# Side-chain swaps in a nanobody against dUTP diphosphatase

The target is dUTP diphosphatase from Acinetobacter baumannii.

Target sequence: SLFFNLCEILKLEFNELYKIYLGKNVLNEFRQKNGYKTGNYKKIWNKHEDNYYLFKIINELDVDKSEFCHLVYEKLDNQYQESFKS

Starting nanobody, numbered sequentially along the chain: QVQLQESGGGSVQAGGSLRLSCVASGSTFGLGYMDWYRQAPGKQRELVAGIGFFGSTDYGDFVKGRFTISRDNAKNTVYLQMDSLKPEDTAVYYCAAQDVWNDDPGDLYWGHGTQVTVSS

Folding the sequences together gives this model.
Amino acid sequence: SLFFNLCEILKLEFNELYKIYLGKNVLNEFRQKNGYKTGNYKKIWNKHEDNYYLFKIINELDVDKSEFCHLVYEKLDNQYQESFKS
Amino acid sequence: QVQLQESGGGSVQAGGSLRLSCVASGSTFGLGYMDWYRQAPGKQRELVAGIGFFGSTDYGDFVKGRFTISRDNAKNTVYLQMDSLKPEDTAVYYCAAQDVWNDDPGDLYWGHGTQVTVSS
């Protein structure tokens, strides 16, 4: 991975910190795609901040690194859409 | 604890091209979304382009089609290719980077800026 070439302290293993890092980058991309910079993005989903749902999703997933980011994005999108249905 | 250094600015005639670079150094583990902003004298700083860690891009309405943002994660570097430059593109261009561990919108890392001047 690109990140592990620069970090001598961390082993090149998929671990909780690495999963959180990847997940936060997915959330950043999700925010941008949903209007973060134009002010259209809603950070509170059904009375919780988006990070609350991100961490729930991360804790539920036990998948290979290659599937992790796609599944996190998909689950964020599903939760976001559900949170704003009337 | 992250330093951003822009380069590639300068003077160019209208219709010309410039390529800006921004290199991040220091504790770069938490770098996420990276942006170019610009500020002309007497105007508010405005978004030019942004790029996510995974390569997703966005552009300000005024520069779409003329500028291209790109990113090399291995080098912690973001680029802005500026083509078909106009005098109204004259501004100081700033690199900014988000720390993914800090959600506070006011806590971006900022470069020192590089001057772009486009003569008619």

Every structure and outcome described here comes from computation, and none from a binding experiment.

## Variant 1: Arg53 and Leu54

With arginine in place of Phe53 and leucine in place of Phe54, both in CDR2, the binder outperforms the starting design in silico. Arg53 lies against target Asn25, as the phenylalanine did, and adds a hydrogen bond to target Tyr21. Leu54 keeps target Asn25 and Val26 but trades Cys69 for Glu29. Binder residues 53, 54 and 56 gain backbone hydrogen bonds to that glutamate, suggesting a better-seated loop. Both swaps carry forward.

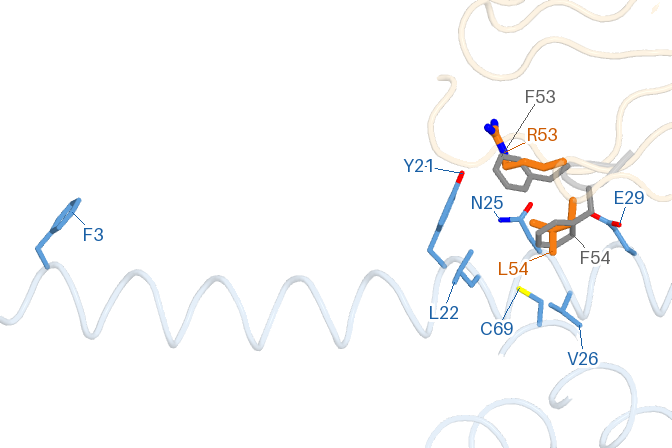
Arginine in place of Phe53 and leucine in place of Phe54 near target Tyr21, Asn25 and Glu29, with old side chains gray, new ones orange and target residues blue. The close-ups each come from a single predicted structure, whose polar contacts are dashed; the text counts only contacts that most of the models share.

## Variant 2: Ile31, Asn33, Thr35 and Asp101

This variant puts isoleucine in place of Leu31, asparagine in place of Tyr33, threonine in place of Asp35 and aspartate in place of Trp101. It is expected to reduce affinity sharply, and no reliable complex emerges. In the running best, Tyr33 of CDR1 covers target Glu29, Gln32 and Lys37, binder Asp35 pairs with that lysine, and Trp101 of CDR3 rests on target Ile20, Tyr21 and Lys24. Losing aromatic surface along with a salt bridge is probably too costly.

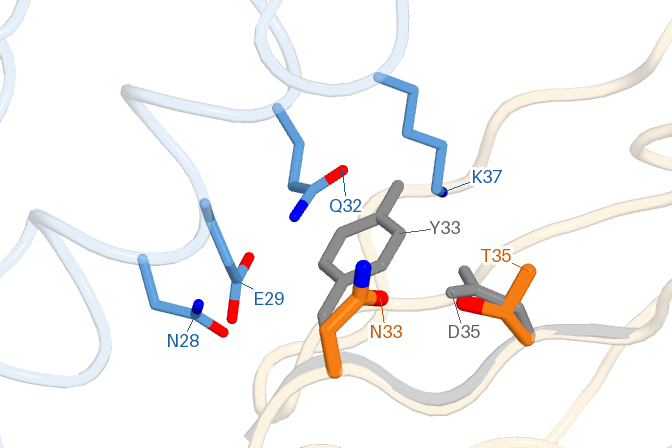
Asparagine in place of Tyr33 and threonine in place of Asp35, overlaid on the earlier pose beside target Gln32 and Lys37.

## Variant 3: Ser33 and Glu100

Given serine in place of Tyr33 and glutamate in place of Val100, the binder underperforms badly in silico, and its placement becomes uncertain. Serine is probably too short to cover target Glu29, Gln32 and Lys37. In CDR3, glutamate puts a charge where valine fitted against target Lys24, Asn25 and Asn28. Either swap could be responsible.

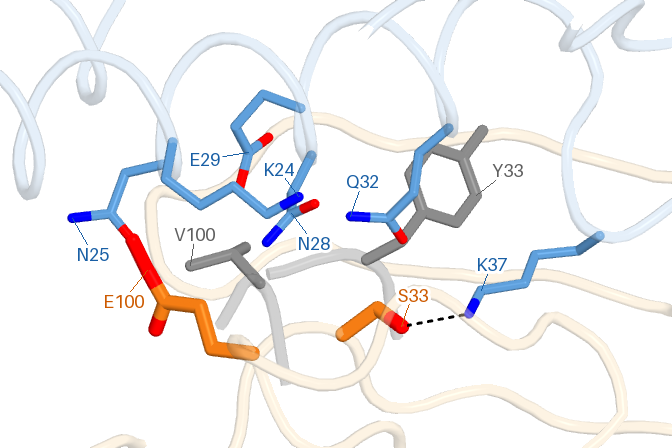
Serine in place of Tyr33 and glutamate in place of Val100, with target Lys24, Asn28 and Gln32.

## Variant 4: Ile100

Isoleucine in place of Val100 is expected to enhance affinity. It keeps valine's contacts with target Lys24, Asn25 and Asn28 and also reaches target Tyr21. Elsewhere, binder Trp101 leaves that tyrosine, and binder Asp103 gains a backbone hydrogen bond to target Tyr36. The extra methylene seems to fill spare room while preserving the branched, nonpolar shape. This lone swap earns the credit and joins the running best.

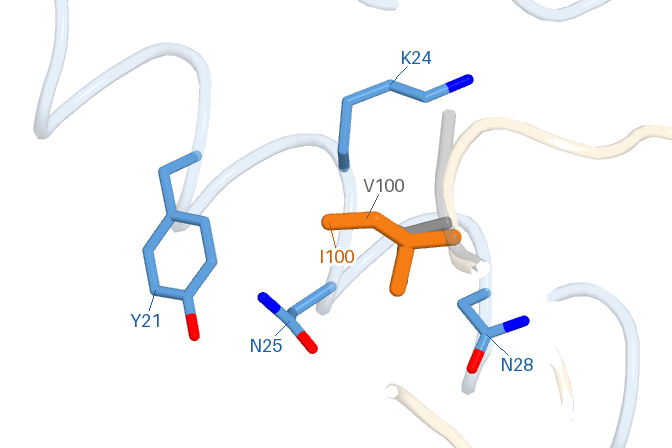
Isoleucine in place of Val100 among target Tyr21, Lys24, Asn25 and Asn28.

## Variant 5: Arg56 and Asn100

Arginine in place of Ser56, combined with asparagine in place of Ile100, underperforms the running best by a wide margin in silico. Arg56 lies along target Glu29 and Lys33 but lacks serine's hydrogen bonds to the glutamate. Asn100 bonds to target Asn25 and the backbone of target Lys24, while losing touch with Tyr21. New hydrogen bonds may not repay the cost of removing an amide from water and giving up nonpolar packing.

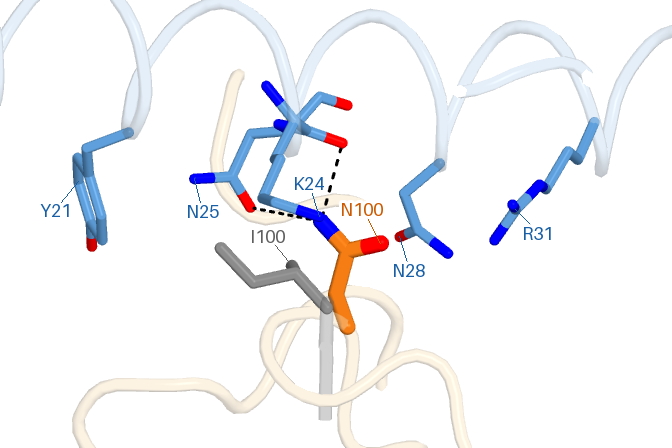
Asparagine in place of Ile100 beside target Tyr21, Lys24, Asn25 and Asn28.

## Variant 6: Gln57 and Asp100

Glutamine in place of Thr57 and aspartate in place of Ile100 are together expected to reduce affinity greatly. No dependable binding mode is found. Thr57 contributed a backbone hydrogen bond to target Lys33, which glutamine could in principle keep, so suspicion falls mainly on the carboxylate that replaces isoleucine's hydrocarbon.

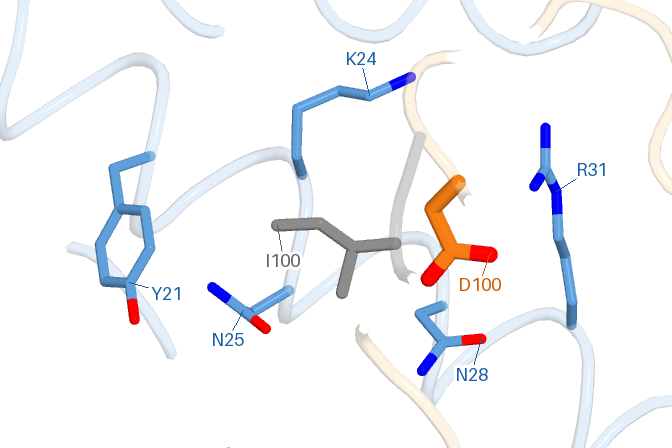
Aspartate in place of Ile100 near target Tyr21, Lys24 and Asn28.

## Variant 7: Tyr29, His54, Trp100 and Phe101

Here the binder has tyrosine in place of Phe29, histidine in place of Leu54, tryptophan in place of Ile100 and phenylalanine in place of Trp101. In silico it underperforms severely, with no trustworthy pose. The replaced residues span all three CDRs and line the target helix from Ile20 to Glu29. Tryptophan may be too bulky for isoleucine's niche, though its effect cannot be separated from the others.

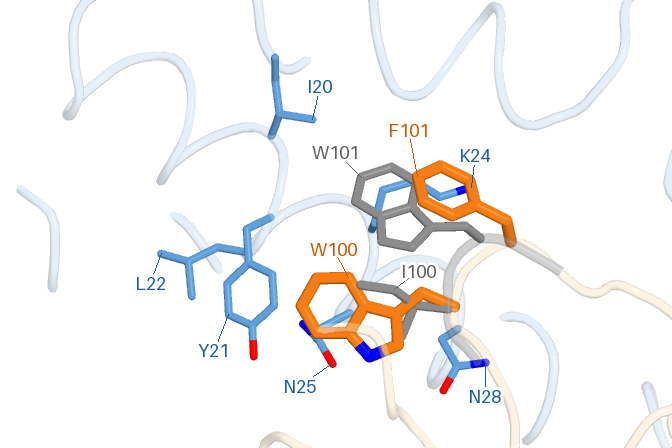
Tryptophan in place of Ile100 and phenylalanine in place of Trp101, laid onto the earlier pose by target Ile20, Tyr21 and Lys24.

## Variant 8: Trp29

Tryptophan in place of Phe29 is expected to leave affinity essentially unchanged. Either CDR1 residue rests on target Tyr21 and makes a backbone hydrogen bond to it, so the larger ring appears to do the same job. Added contacts elsewhere, including a salt bridge from binder Asp103 to target Lys24, bring no clear benefit. The running best keeps Phe29.

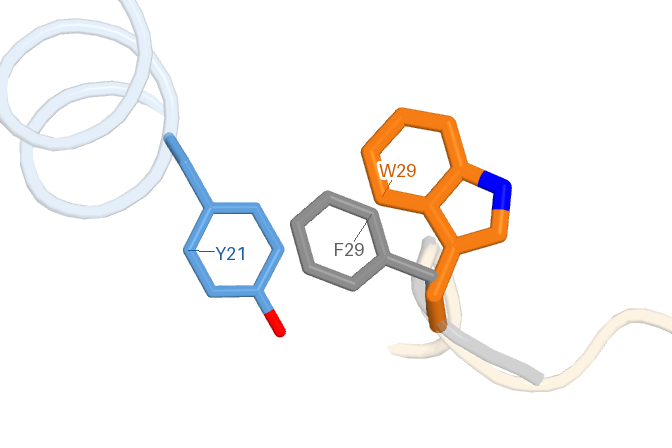
Tryptophan in place of Phe29 next to target Tyr21.

## Variant 9: Phe53 and Phe54

With phenylalanine in place of both Arg53 and Leu54, the variant underperforms in silico. Phe54 touches more of the target than leucine, adding Leu22 and Cys69. However, position 53 loses its hydrogen bond to target Tyr21, and binder residues 53, 54 and 56 lose their backbone bonds to target Glu29. As in variant 1, this polar network seems worth more than broader aromatic contact.

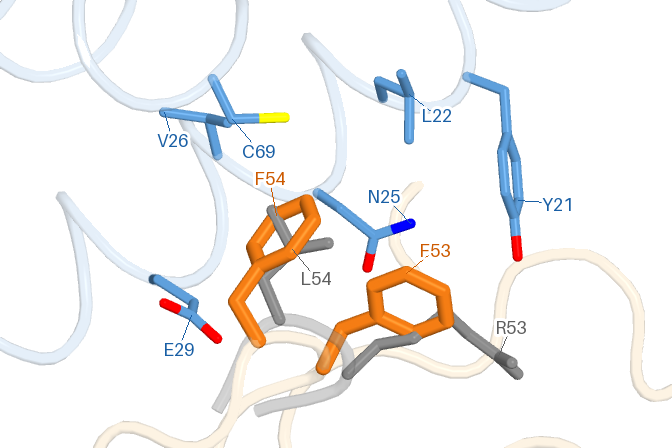
Phenylalanine in place of Arg53 and Leu54, with target Tyr21, Leu22, Glu29 and Cys69.

## Variant 10: Glu33 and Tyr98

Pairing glutamate in place of Tyr33 with tyrosine in place of Gln98 is expected to reduce affinity. Glu33 gains a salt bridge to target Lys37 but no longer covers target Glu29. In CDR3, Tyr98 lies against target Gln32, Tyr36 and Lys37, giving up glutamine's hydrogen bonds to Asn28 and Gln32. The new charge pair apparently cannot offset these losses.

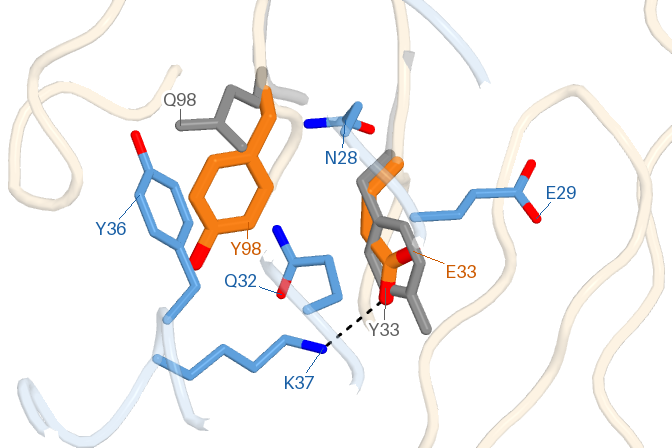
Glutamate in place of Tyr33 and tyrosine in place of Gln98 near target Gln32, Tyr36 and Lys37.

## Variant 11: Asp33

On its own, aspartate in place of Tyr33 underperforms heavily in silico, leaving the complex poorly defined. Tyrosine lay across target Glu29 and Gln32. A short acid probably forfeits that packing and may also repel the glutamate. Position 33 therefore matters in its own right.

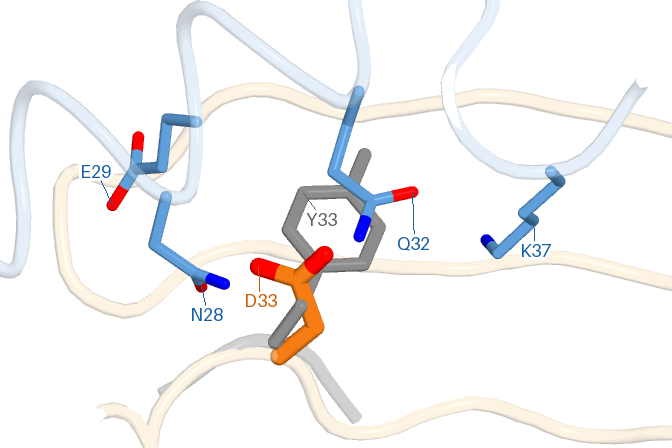
Aspartate in place of Tyr33, superimposed on the earlier pose with target Asn28, Glu29, Gln32 and Lys37.

## Variant 12: Asn35, Phe100, Leu102 and Tyr103

The swaps are asparagine in place of Asp35, phenylalanine in place of Ile100, leucine in place of Asn102 and tyrosine in place of Asp103. They are expected to reduce affinity steeply, and the binder cannot be placed reliably. Asp35 formed a salt bridge with target Lys37, as Asp103 did with target Arg31 and Lys43. Neutral replacements cannot supply that attraction, and Phe100 may add crowding.

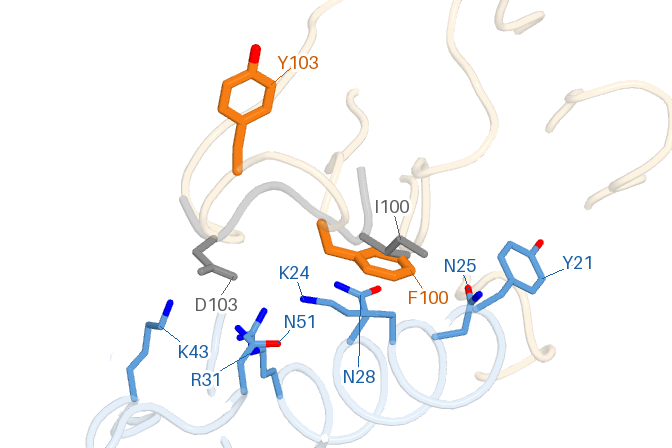
Phenylalanine in place of Ile100 and tyrosine in place of Asp103, with target Tyr21, Arg31 and Lys43.

## Variant 13: His29, Thr33, Asn35 and Gly100

A binder with histidine in place of Phe29, threonine in place of Tyr33, asparagine in place of Asp35 and glycine in place of Ile100 greatly underperforms in silico. Without a credible pose, only the old contacts offer clues. The swaps probably thin the packing on target Tyr21, Lys24 and Gln32, and they remove a charged partner of target Lys37.

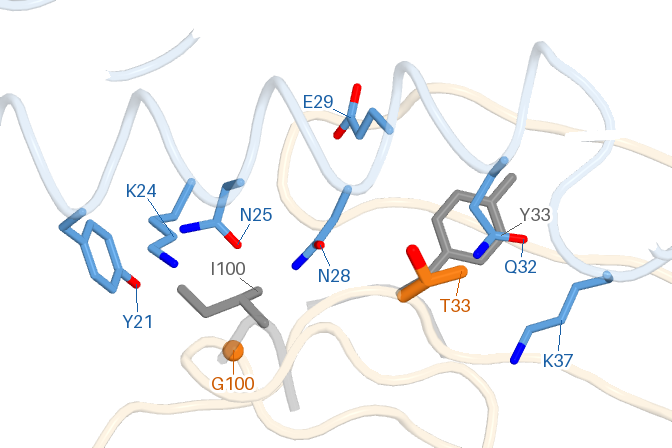
Threonine in place of Tyr33 and glycine in place of Ile100 near target Tyr21, Asn28 and Gln32.

## Variant 14: Tyr101 and Ile104

Tyrosine in place of Trp101, with isoleucine in place of Asp104, roughly matches the running best in silico. The smaller ring keeps target Lys24 but loses Ile20, while binder position 104 only grazes target Tyr36 with either side chain. Both CDR3 positions seem to allow some variation. Neither swap is kept.

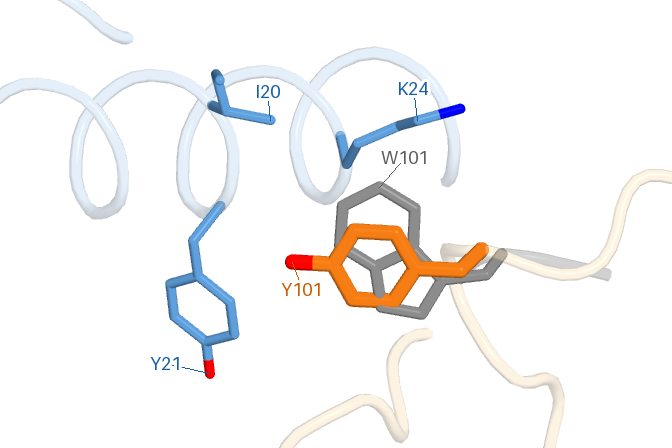
Tyrosine in place of Trp101 beside target Ile20, Tyr21 and Lys24.

## Variant 15: Gln35 and Arg56

Glutamine in place of Asp35 and arginine in place of Ser56 are expected to reduce affinity by a large margin. Gln35 holds target Lys37 by a hydrogen bond instead of a salt bridge, and binder Asp58 loses its own bridge to that lysine. Arg56 reaches target Tyr73 and pairs with target Glu29, but the backbone bond to the glutamate disappears. The new ion pair seems a poor exchange.

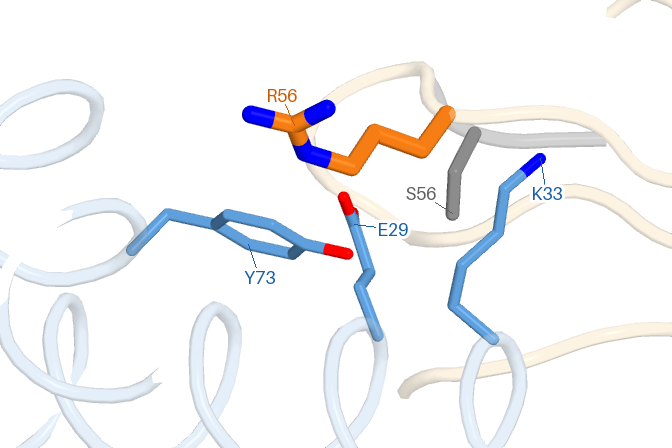
Arginine in place of Ser56 among target Glu29, Lys33 and Tyr73.

## Variant 16: Trp29, Met33, Gly56 and Ser102

This variant carries tryptophan in place of Phe29, methionine in place of Tyr33, glycine in place of Ser56 and serine in place of Asn102. It outperforms the running best in silico. Met33 lies along target Asn28, Glu29 and Gln32, suggesting that a flexible nonpolar chain can stand in for the ring. Gly56 keeps the backbone bond to target Glu29, and Ser102 gains one to target Arg31, which asparagine only brushed.

Binder Asp35 adds a hydrogen bond to target Gln32, while binder Asp58 loses its salt bridge to target Lys37. Trp29 stays on target Tyr21 and was neutral alone, so the benefit probably involves the other swaps. All four carry forward.

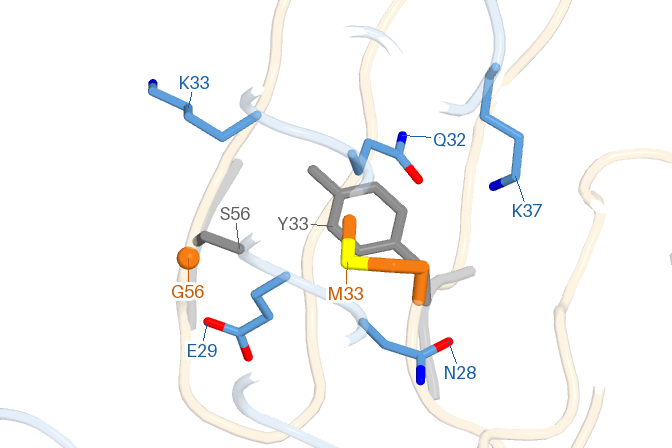
Methionine in place of Tyr33 and glycine in place of Ser56, with target Asn28, Glu29 and Gln32.

## Variant 17: Leu56 and Ser99

Leucine in place of Gly56, together with serine in place of Asp99, is expected to enhance affinity. Leu56 preserves the backbone bond to target Glu29 and adds packing against target Glu29, Lys33 and Tyr73. Binder position 99 has only glancing contact with target Asn28, before and after. Leucine offers the more visible explanation, although removing a charge could also contribute. Both swaps are kept.

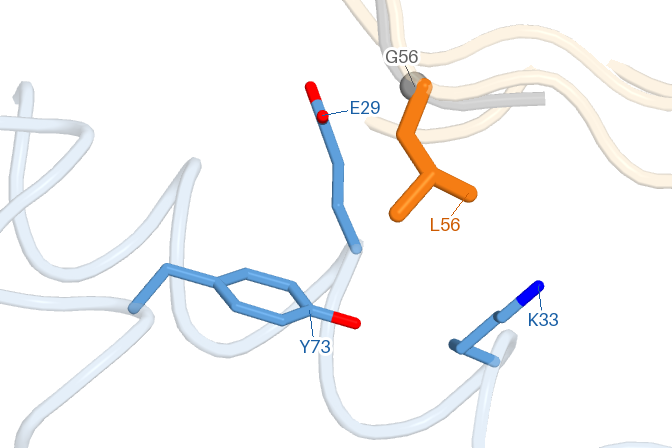
Leucine in place of Gly56 beside target Glu29, Lys33 and Tyr73.

## Variant 18: Leu52

Leucine in place of Gly52 underperforms drastically in silico and yields no convincing complex. The glycine hardly meets target Glu29, so lost contacts do not explain the result. A side chain here may clash, or may distort the CDR2 backbone that holds the glutamate. The running best keeps Gly52.

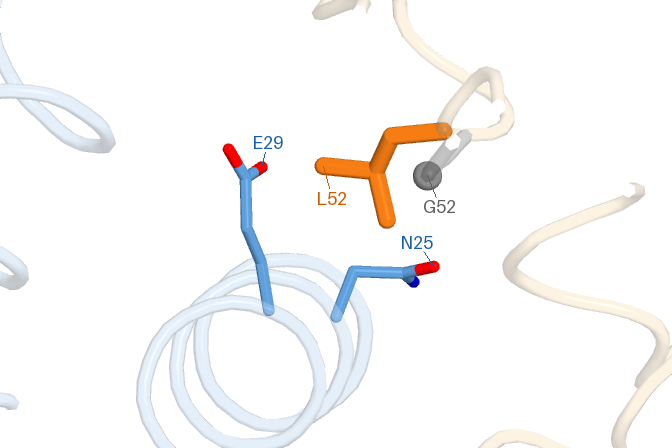
Leucine in place of Gly52 near target Asn25 and Glu29.

## The accumulated swaps

Variant 17 is the best overall and far outperforms the starting design in silico. It differs from the start by Trp29, Met33, Arg53, Leu54, Leu56, Ser99, Ile100 and Ser102, and its interface is predicted with confidence.

Final sequence: QVQLQESGGGSVQAGGSLRLSCVASGSTWGLGMMDWYRQAPGKQRELVAGIGRLGLTDYGDFVKGRFTISRDNAKNTVYLQMDSLKPEDTAVYYCAAQSIWSDDPGDLYWGHGTQVTVSS

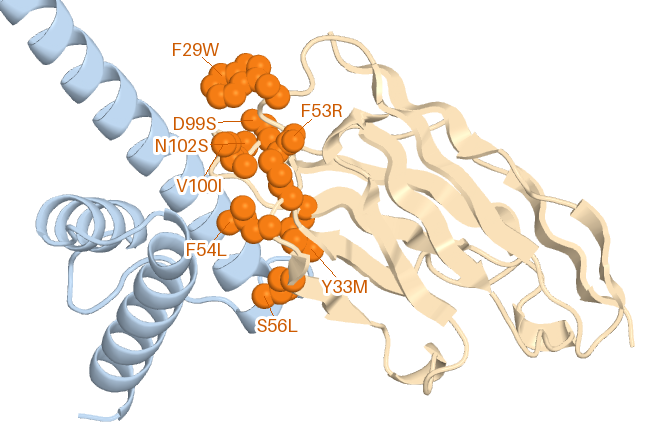
The whole final complex, with the target pale blue, the binder pale orange and side chains that differ from the start as orange spheres.

## What the target asks of a binder

The predictions favor well-fitted nonpolar side chains along the target helix from Ile20 to Lys33, even though much of that surface is polar. At binder position 100, isoleucine is preferred to valine. Charged, polar, aromatic and glycine replacements all fare poorly there, though always alongside other swaps. Position 33 suits methionine or tyrosine, and positions 29 and 101 each accept more than one aromatic residue.

In CDR2, the favored arrangement offers backbone hydrogen bonds to target Glu29. It combines binder Gly52, Arg53 reaching target Tyr21, and leucines at 54 and 56. Acids are favored at binder positions 35 and 103, facing target Lys37 and the Arg31 and Lys43 patch, although neither acid is tested alone.

The clearest things to avoid are aspartate at binder position 33 and leucine's bulk at 52. Combined swaps also argue against small polar residues at 33, arginine at 56 and neutralizing Asp35. In these predictions, an added salt bridge or hydrogen bond does not make up for disrupting the existing packing and backbone bonds.